Nanobody edits against a Campylobacter XRE family transcriptional regulator

A lysine on a helix near the N-terminus, with glutamates close by, is the most distinctive residue of this site on an XRE family transcriptional regulator from Campylobacter. A later helical stretch completes the surface with a mix of aliphatic, polar and basic side chains. The binder was a 120-residue nanobody, numbered sequentially rather than by an antibody convention. All structures and binding outcomes here were computed, and none was measured.

Target sequence: MEMIEFEEVLKKTELTKRDFSGLTGVAYQTIINWGSTNKIPPWVSSWLQNYIKSKSYERVKNEVLDIEGIKGD

Starting nanobody: QVQLVESGGGLVQAGGSLRLSCAASGSTLIILEMGWYRQAPGKQREVVATSGIFGRTKYADSVKGRFTISRDNDKNTVDLQMNNLKPEDTADYYCRAEYLTGGARIEDYWGQGTQVTVSS

Structure prediction before any mutation:
């Protein structure tokens, strides 16, 4: 994964580099340094794909909870 | 092999409505964004509307309040409801899908285009 692709995925998934730092525990400066080496660890792409899947699941779960609120008994 | 298939273009009178549809097939990869672009003769292709994977939408100023984009992530479809059409909306309309590949690359795919003509 190149740095330009990493930044685009963050943008399209509504994450900042600081958000990514907080969620993964990777130091912010380490993330910045990936730009100068143009070497992003292979786990980052997998983490982002799993993050996207997890967030998609949360949206489906929330829709189910809204339906329960409508069906009063 | 990714394919984008567009439909719904045609000829309509000013003030009328059309609904464009686009279906992406040939891959199970994540689609980060889908959208509609248009190109009138002699002009550059411009963004009309986009829909992100988490439902964020963006519209060109010239179509706000008249056009509505909707995306179905299960079917990998994006539709554009175009209301109160004007002659200046006449263009070729193109569907775009932005994929995140298994190699951690971002790849764009485009449909063949569908013509929209708005007569006065």
């Amino acid at each position: 994964m190149e740095m330009i692709e990493f930044e685009e995925v963050l943008k399209k998934t509504e994450l900042t580099k600081r958000d990514f730092s907080g969620l993964t525990g990777v130091a912010y400066q380490t993330i910045i340094n990936w730009g100068s080496t143009n070497k992003i660890p292979p786990w980052v792409s997998s983490w982002l794909q799993n993050y996207i899947k997890s967030k998609s699941y949360e949206r489906v779960k929330n829709e189910v909870l809204d339906i329960e609120g409508i069906k009063g008994d | 092999q990714v394919q984008l298939v567009e439909s719904g273009g045609g000829l309509v009178q000013a003030g009328g409505s059309l609904r464009l549809s686009c279906a992406a097939s040939g891959s199970t990869l994540i689609i980060l964004e889908m959208g509609w672009y248009r190109q009138a003769p002699g002009k550059q292709r411009e963004v009309v509307a986009t829909s992100g994977i988490f439902g964020r939408t963006k519209y060109a100023d010239s179509v706000k309040g008249r056009f509505t984009i909707s995306r179905d992530n299960d079917k990998n479809t994006v539709d554009l409801q175009m209301n109160n059409l004007k002659p200046e909306d006449t263009a070729d309309y193109y569907c775009r899908a932005e994929y995140l590949t298994g190699g951690a690359r971002i790849e764009d795919y485009w449909g063949q285009g569908t013509q929209v003509t708005v007569s006065s």

In the starting model, the nanobody's Glu33 and Glu98 formed salt bridges with target Lys12. Its Ile30 lay against target Gln49 and Ile52, its Phe54 reached across the two helical segments, and CDR3 covered the target's N-terminal end. Every edit was made in the nanobody, and each variant was compared with the reference, meaning the best design up to that point.

1. L32H+E33F+I53V+G102D was evaluated for predicted binding, and the call was strongly unfavorable. The variant could not be placed reliably on the target. In CDR1, Leu32 and Glu33 had both leaned on target Lys12, while Ile53 in CDR2 and Gly102 in CDR3 had only grazed the surface. Phenylalanine cannot replace a salt bridge, which made E33F a plausible cause, though no edit was isolated.

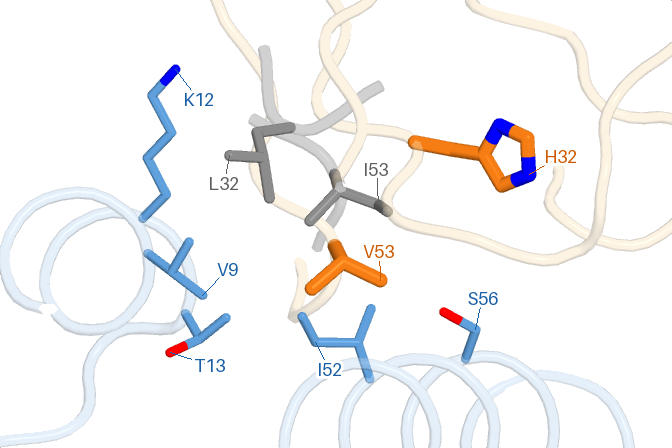
I53V and L32H near target Val9, Lys12 and Ile52, with old side chains in gray, new ones in orange and target residues in blue. Only one of the repeated predictions is pictured each time, with dashes for its possible hydrogen bonds; the text counts only contacts that most of the models share.

2. With I53V+E98R included, the binder was predicted to fall far short of the reference. No dependable complex emerged. Glu98 in CDR3 had paired with target Lys12 despite sitting near target Glu8. Arginine might have suited the glutamate, but it would face the lysine with a like charge, and I suspect this mattered more than trimming the nanobody's Ile53.

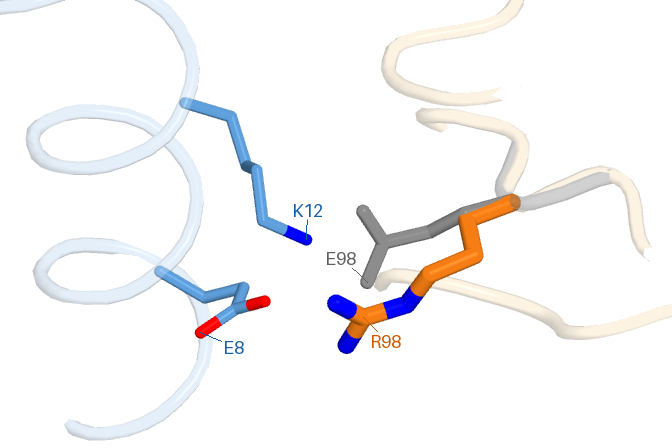
E98R near target Glu8 and Lys12, with the variant laid onto the earlier design's pose.

3. I30V+I106N, in CDR1 and CDR3, weakened predicted binding. The pose became uncertain. Ile30 had rested on target Gln49 and Ile52, and Ile106 on target Glu5, Glu8 and Val9. Shortening one and making the other polar probably reduced the nonpolar surface buried on both helices.

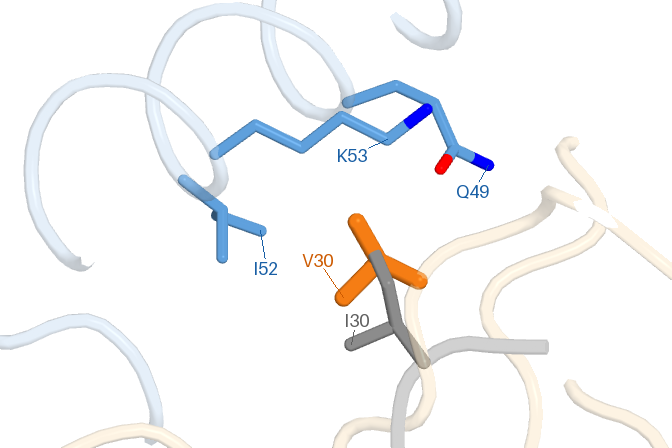
I30V beside target Gln49, Ile52 and Lys53.

4. The L29T+I30F+L32F+A104L edits severely compromised predicted affinity. The model settled on no convincing arrangement. Leu29 had made no steady contact, but Ile30, Leu32 and Ala104 had met target Ile52, Lys12 and Met1, respectively. All three grew, so crowding was a reasonable guess.

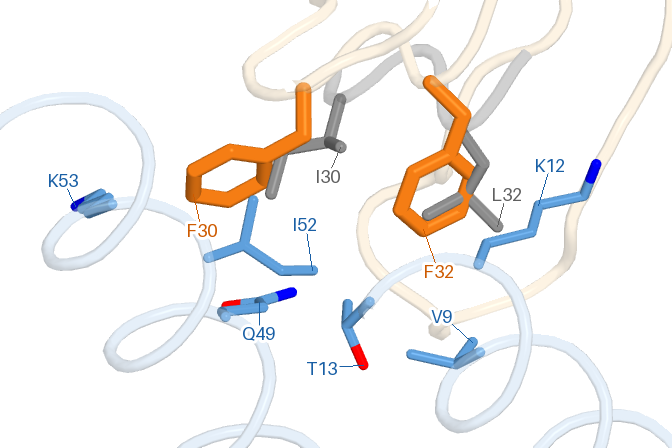
L32F and I30F near target Val9, Lys12, Gln49 and Ile52.

5. What F54Y+E98D+L100E+A104R did to predicted binding was weaken it greatly. There was no trustworthy pose to inspect. The edits added a hydroxyl to Phe54 in CDR2, shortened an acidic partner of target Lys12 and put charges at two nonpolar CDR3 contacts. Leu100 had covered target Val9 and Gln49, where a buried carboxylate would likely be costly, but the blame could not be divided.

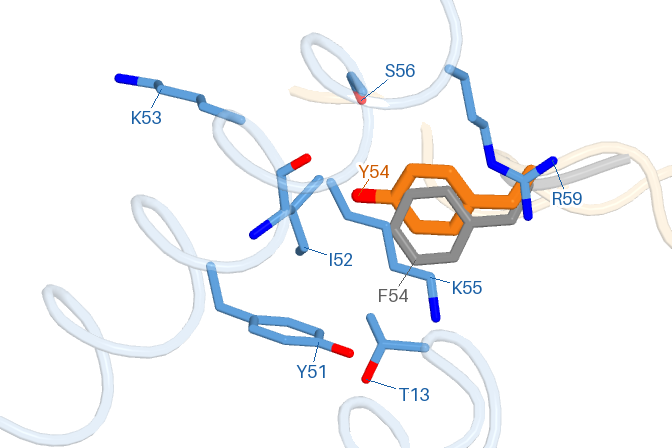
F54Y near target Thr13, Ile52, Lys55 and Arg59, with the variant laid onto the earlier design's pose.

6. With A104G in place, the target was engaged better in the prediction than by the reference. Ala104 had touched target Met1, whereas Gly104 made a backbone hydrogen bond to target Ser45. The backbones of nanobody Thr101 and Gly102 also gained hydrogen bonds to target Gln49. Glycine permits conformations that alanine disfavors, and it probably let CDR3 settle against the helix. This variant became the reference.

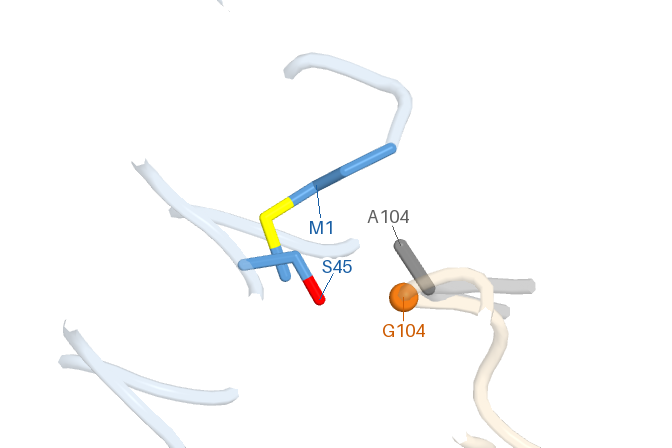
A104G beside target Met1 and Ser45.

7. F54I+G102N was assessed for predicted binding, and the verdict was unfavorable. Ile54 still met target Thr13 and Lys55, but lost Phe54's contact with target Ile52 and Arg59, including the backbone hydrogen bond to the latter. Asn102 kept its backbone bond to target Gln49. The nanobody's Ile53 moved onto target Ile52, while Leu100 left target Gln49 and Gly104 released target Ser45. Both loops seemed to have loosened, and either edit could have contributed.

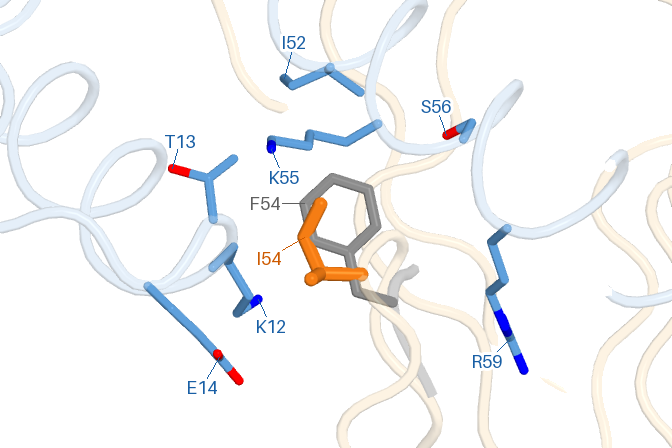
F54I among target Thr13, Ile52, Lys55 and Arg59.

8. As long as it carried I53E+T101N, the binder was expected to underperform the reference badly. Its placement was unresolved. The nanobody's Ile53 had brushed target Lys12, Ile52 and Ser56, and a carboxylate may have been hard to accommodate beside the target's isoleucine. Thr101 had bonded to target Gln49 through its backbone, so any harm from asparagine was presumably indirect.

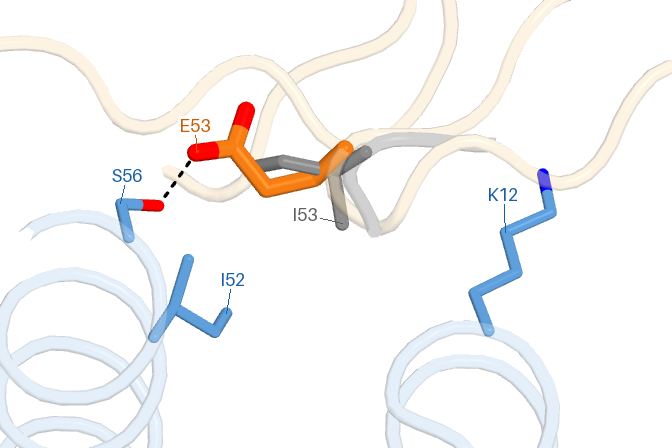
I53E near target Lys12, Ile52 and Ser56.

9. L29D+G102S, in CDR1 and CDR3, strengthened predicted binding. Neither leucine nor aspartate at 29 made steady contact, and Ser102 kept the backbone hydrogen bond to target Gln49. The nanobody's Arg96 no longer sat close to target Lys12, which may have eased repulsion, but the contacts at the edited positions did not explain the gain. Both edits were carried forward.

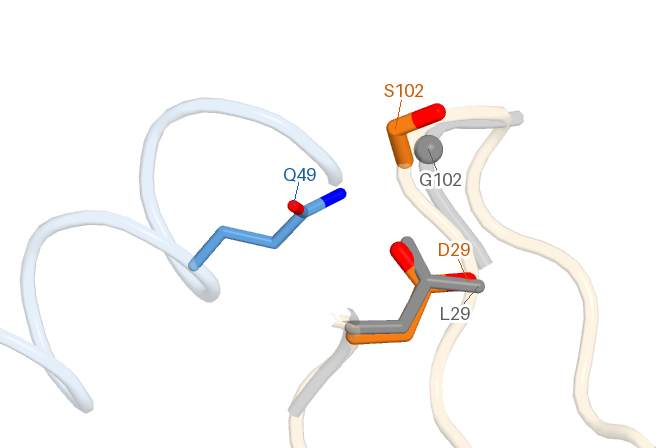
G102S and L29D, shown with target Gln49.

10. The I30K edit sharply reduced predicted affinity. No credible complex was obtained. Ile30 had been lying against target Gln49, Ile52 and Lys53. Lysine replaced a compact hydrophobic group with a flexible cation next to a target lysine, so poorer packing and repulsion were both likely. As a lone edit, it showed how sensitive this position was.

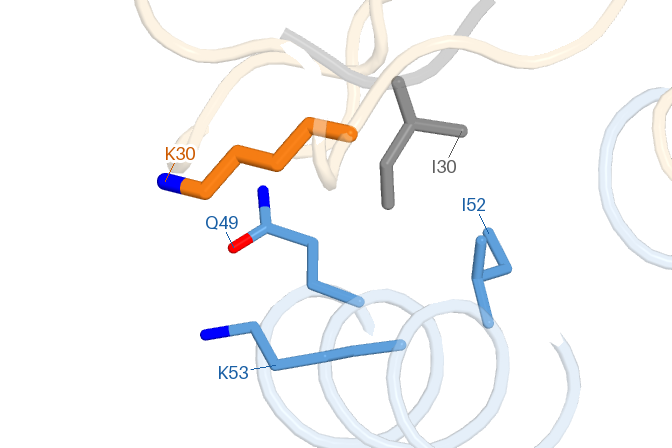
I30K beside target Gln49, Ile52 and Lys53.

11. The effect of I30Y+E33V+L100A+S102K on modelled binding was a large loss. The nanobody had no well-defined position on the target. The edits put a ring at the sensitive position 30, removed an acidic partner of target Lys12, cut back the leucine covering target Val9 and added a cation near target Gln49. Any of these might have been enough.

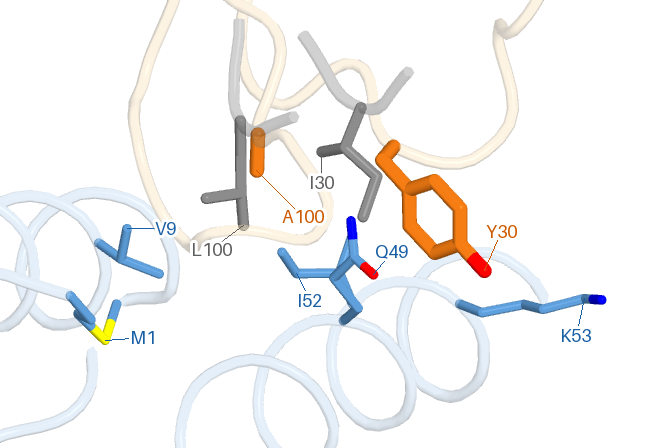
I30Y and L100A near target Val9, Gln49 and Ile52.

12. With I30P+G52S+I53V+F54V in place, predicted engagement was better than the reference's. Pro30 preserved the contacts with target Gln49, Ile52 and Lys53, and nanobody Ser52 just reached target Lys12. Val53 now sat firmly on target Ile52 and Ser56, while Val54 gave up target Ile52 and Arg59 to lie against target Thr13, Glu14 and Lys55. In CDR1, Asp29 gained a hydrogen bond to target Gln49, and Leu32 reached target Val9 and Ile52. Thr101 and Ser102 lost their bonds to that glutamine, and Glu98 came off target Glu8. Smaller side chains apparently let CDR1 and CDR2 seat more closely. All four edits entered the reference, so I53V was evidently tolerable in this company.

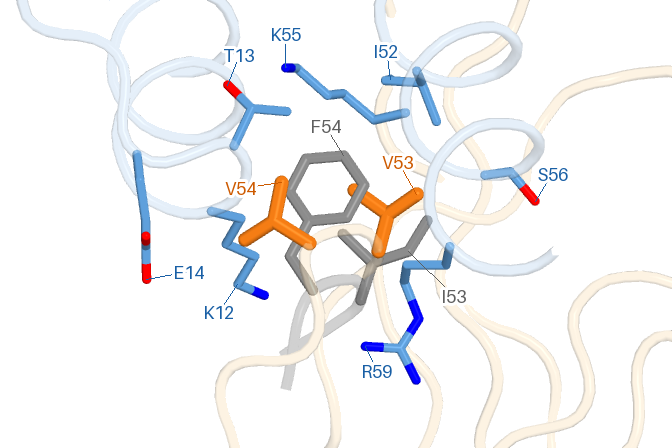
F54V and I53V near target Thr13, Glu14, Ile52, Lys55 and Ser56.

13. D29Q+L32M+V53T+G104Q was examined for predicted binding, and the result was highly unfavorable. Gln29 kept the hydrogen bond to target Gln49, but Met32 lost touch with target Lys12. Thr53 stayed on target Ile52 and hydrogen-bonded to target Ser56. Gln104 engaged target Met1 and Ser45, and Arg105 paired with target Glu5, while Ser102 lost the backbone bond it had been making to target Ser45. A side chain at 104 may have displaced CDR3, although the contacts hardly accounted for so large a drop.

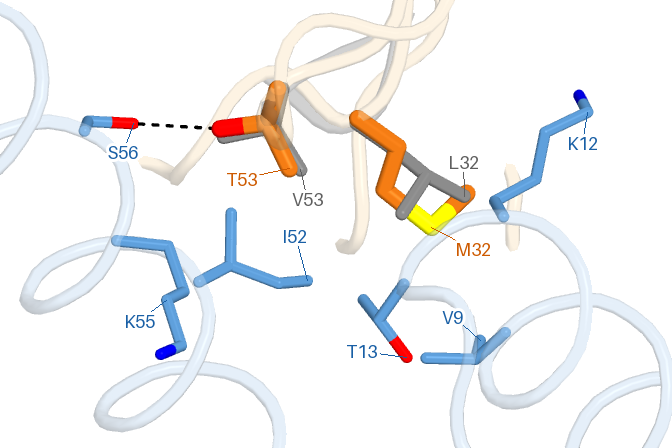
V53T and L32M near target Val9, Lys12, Ile52 and Ser56.

14. Carrying P30E+R56N, the binder was predicted to trail the reference. Glu30 kept only target Lys53 from the proline's contacts, and Asn56 in CDR2 could not maintain the arginine's salt bridge with target Glu14. Asp29 shifted from target Gln49 to Lys53, Val53 left target Ile52, and framework Asn73 left target Ser56. A new backbone bond from nanobody Ser52 to target Arg59 apparently did not offset these losses.

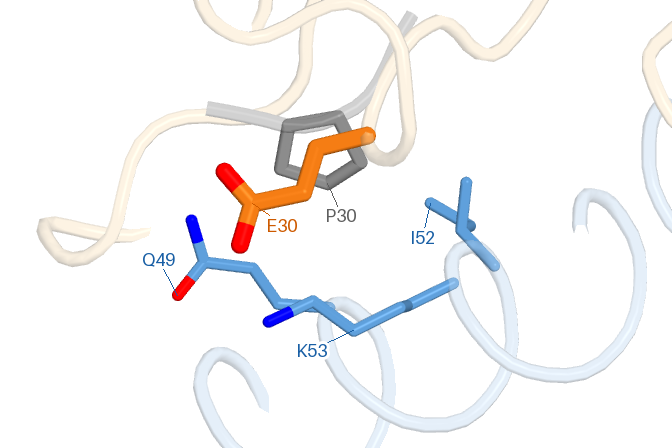
P30E beside target Gln49, Ile52 and Lys53.

15. P30R, alone in CDR1, weakened computed binding. Arg30 hydrogen-bonded to the backbone of target Gln49, but lost target Ile52 and brought its charge near target Lys53. Asp29 traded its bond to target Gln49 for a salt bridge with that lysine, Val53 picked up target Thr13, and Asn73 again left target Ser56. Since variants with either charge at 30 had lost, compact nonpolar contact with target Ile52 seemed to matter more than polar pairing.

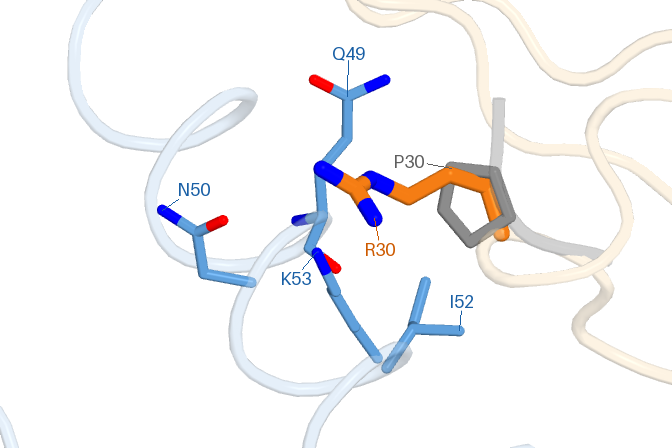
P30R beside target Gln49, Ile52 and Lys53.

16. The T28P+R56L+G104Y+R105V edits cut predicted affinity heavily. Positions 28 and 105 remained marginal contacts. Leu56 forfeited the salt bridge to target Glu14, and Tyr104 pressed against target Met1 and Ser45 while Ser102 lost its bond to that serine. Nanobody Ser52 gained a hydrogen bond to the backbone of target Lys12. The changes at 56 and 104 echoed earlier losses and were the likelier causes.

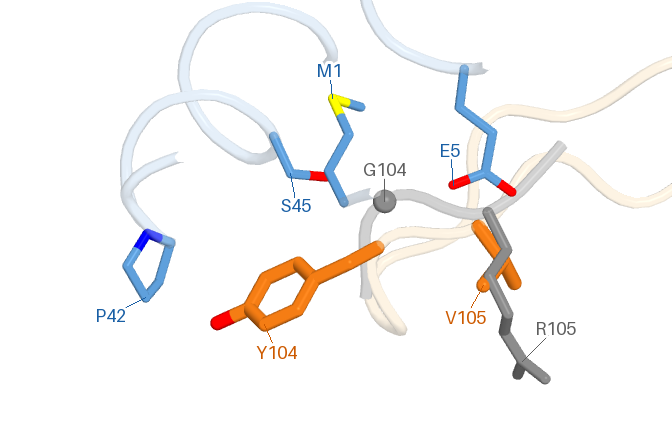
G104Y and R105V near target Met1, Glu5 and Ser45.

17. What V54D did to predicted binding was weaken it. Asp54 touched target Lys12, Thr13 and Glu14 but left target Lys55, and its carboxylate sat close to the glutamate. The nanobody's Val53 shifted from target Ser56 to Thr13, and its Arg56 bonded to the backbone of target Lys11. Despite the nearby lysines, repulsion from target Glu14 probably made this a poor place for an acid.

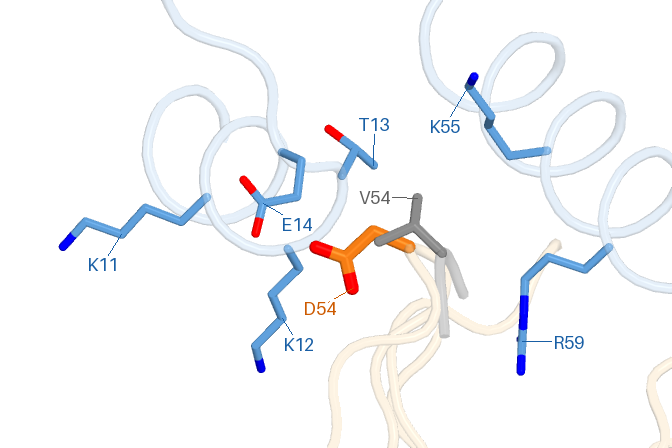
V54D among target Lys12, Thr13, Glu14 and Lys55.

18. With E33A+I106Y in place, the modelled engagement was far poorer than the reference's. Ala33 scarcely reached target Lys12, and its salt bridge was gone. Tyr106 offered that lysine a hydrogen bond and kept target Glu8, but abandoned target Glu5 and Val9. A neutral hydroxyl was probably a weak substitute for the carboxylate, though the lost packing could have mattered as much.

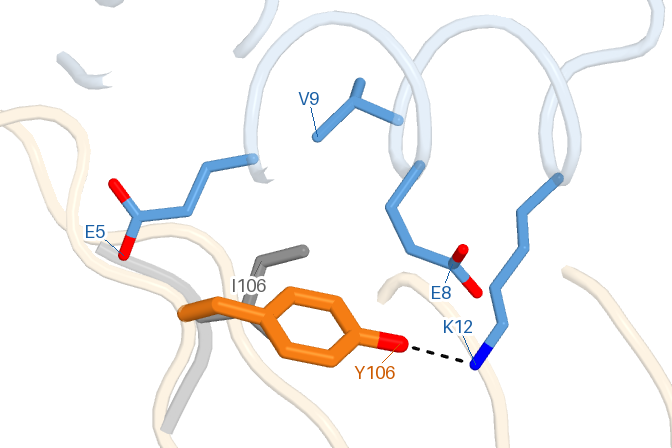
I106Y near target Glu5, Glu8, Val9 and Lys12.

19. V53I+V54F was evaluated for predicted binding, and the call was unfavorable. These edits restored the starting residues at both positions. Ile53 held target Ile52 and made a backbone bond to target Arg59, while Phe54 met target Thr13, Tyr51 and Lys55. However, Leu32 and Leu100 both lost target Ile52, and Asn73 lost target Ser56. The bulkier pair seemed to prop the other loops away, which supported a joint contribution from the two valines.

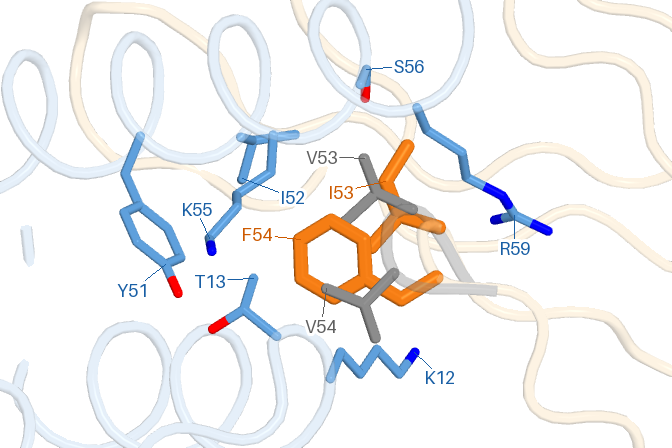
V54F and V53I near target Thr13, Tyr51, Ile52, Lys55 and Arg59.

The best design overall was variant 12, which carried L29D+I30P+G52S+I53V+F54V+G102S+A104G. It was predicted to bind far better than the starting nanobody, and its interface was modelled with confidence.

Final nanobody: QVQLVESGGGLVQAGGSLRLSCAASGSTDPILEMGWYRQAPGKQREVVATSSVVGRTKYADSVKGRFTISRDNDKNTVDLQMNNLKPEDTADYYCRAEYLTSGGRIEDYWGQGTQVTVSS

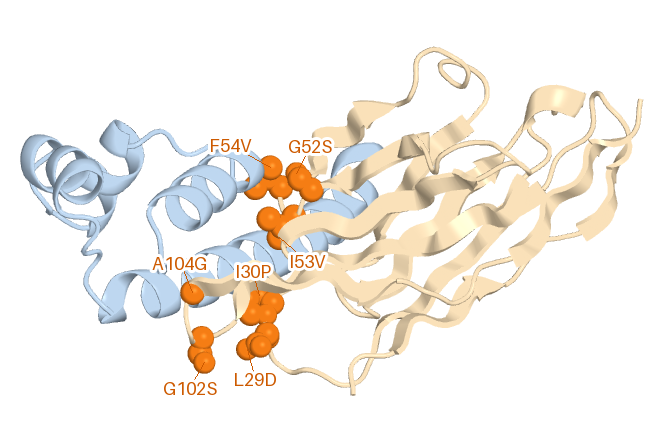
The final complex, with the target in pale blue, the binder in pale orange and side chains that differ from the start as orange spheres.

The predictions favored a binder that met target Lys12 with two carboxylates, Glu33 and Glu98, and covered the nonpolar surface around target Val9 and Ile52 with aliphatic side chains. Leu32 and Leu100 spanned both of those residues, Pro30 and Val53 closed around the isoleucine, and Ile106 covered the valine. Val54 suited the edge by target Thr13 and Lys55. Polar contacts ringed this core: Asp29 to target Gln49, Arg56 to target Glu14, framework Asn73 to target Ser56, and the CDR3 backbone to target Ser45 and Gln49, with glycine preferred at 104.

The clearest things to avoid, from single edits, were a positive charge at binder position 30 and an acid at 54. Combined edits also argued against removing the partners of target Lys12 or Glu14, and against bulk at binder positions 30, 53, 54 and 104. Overall, the predictions favored compact side chains that let all three loops sit close, and extra polar bonds rarely made up for disturbing that fit.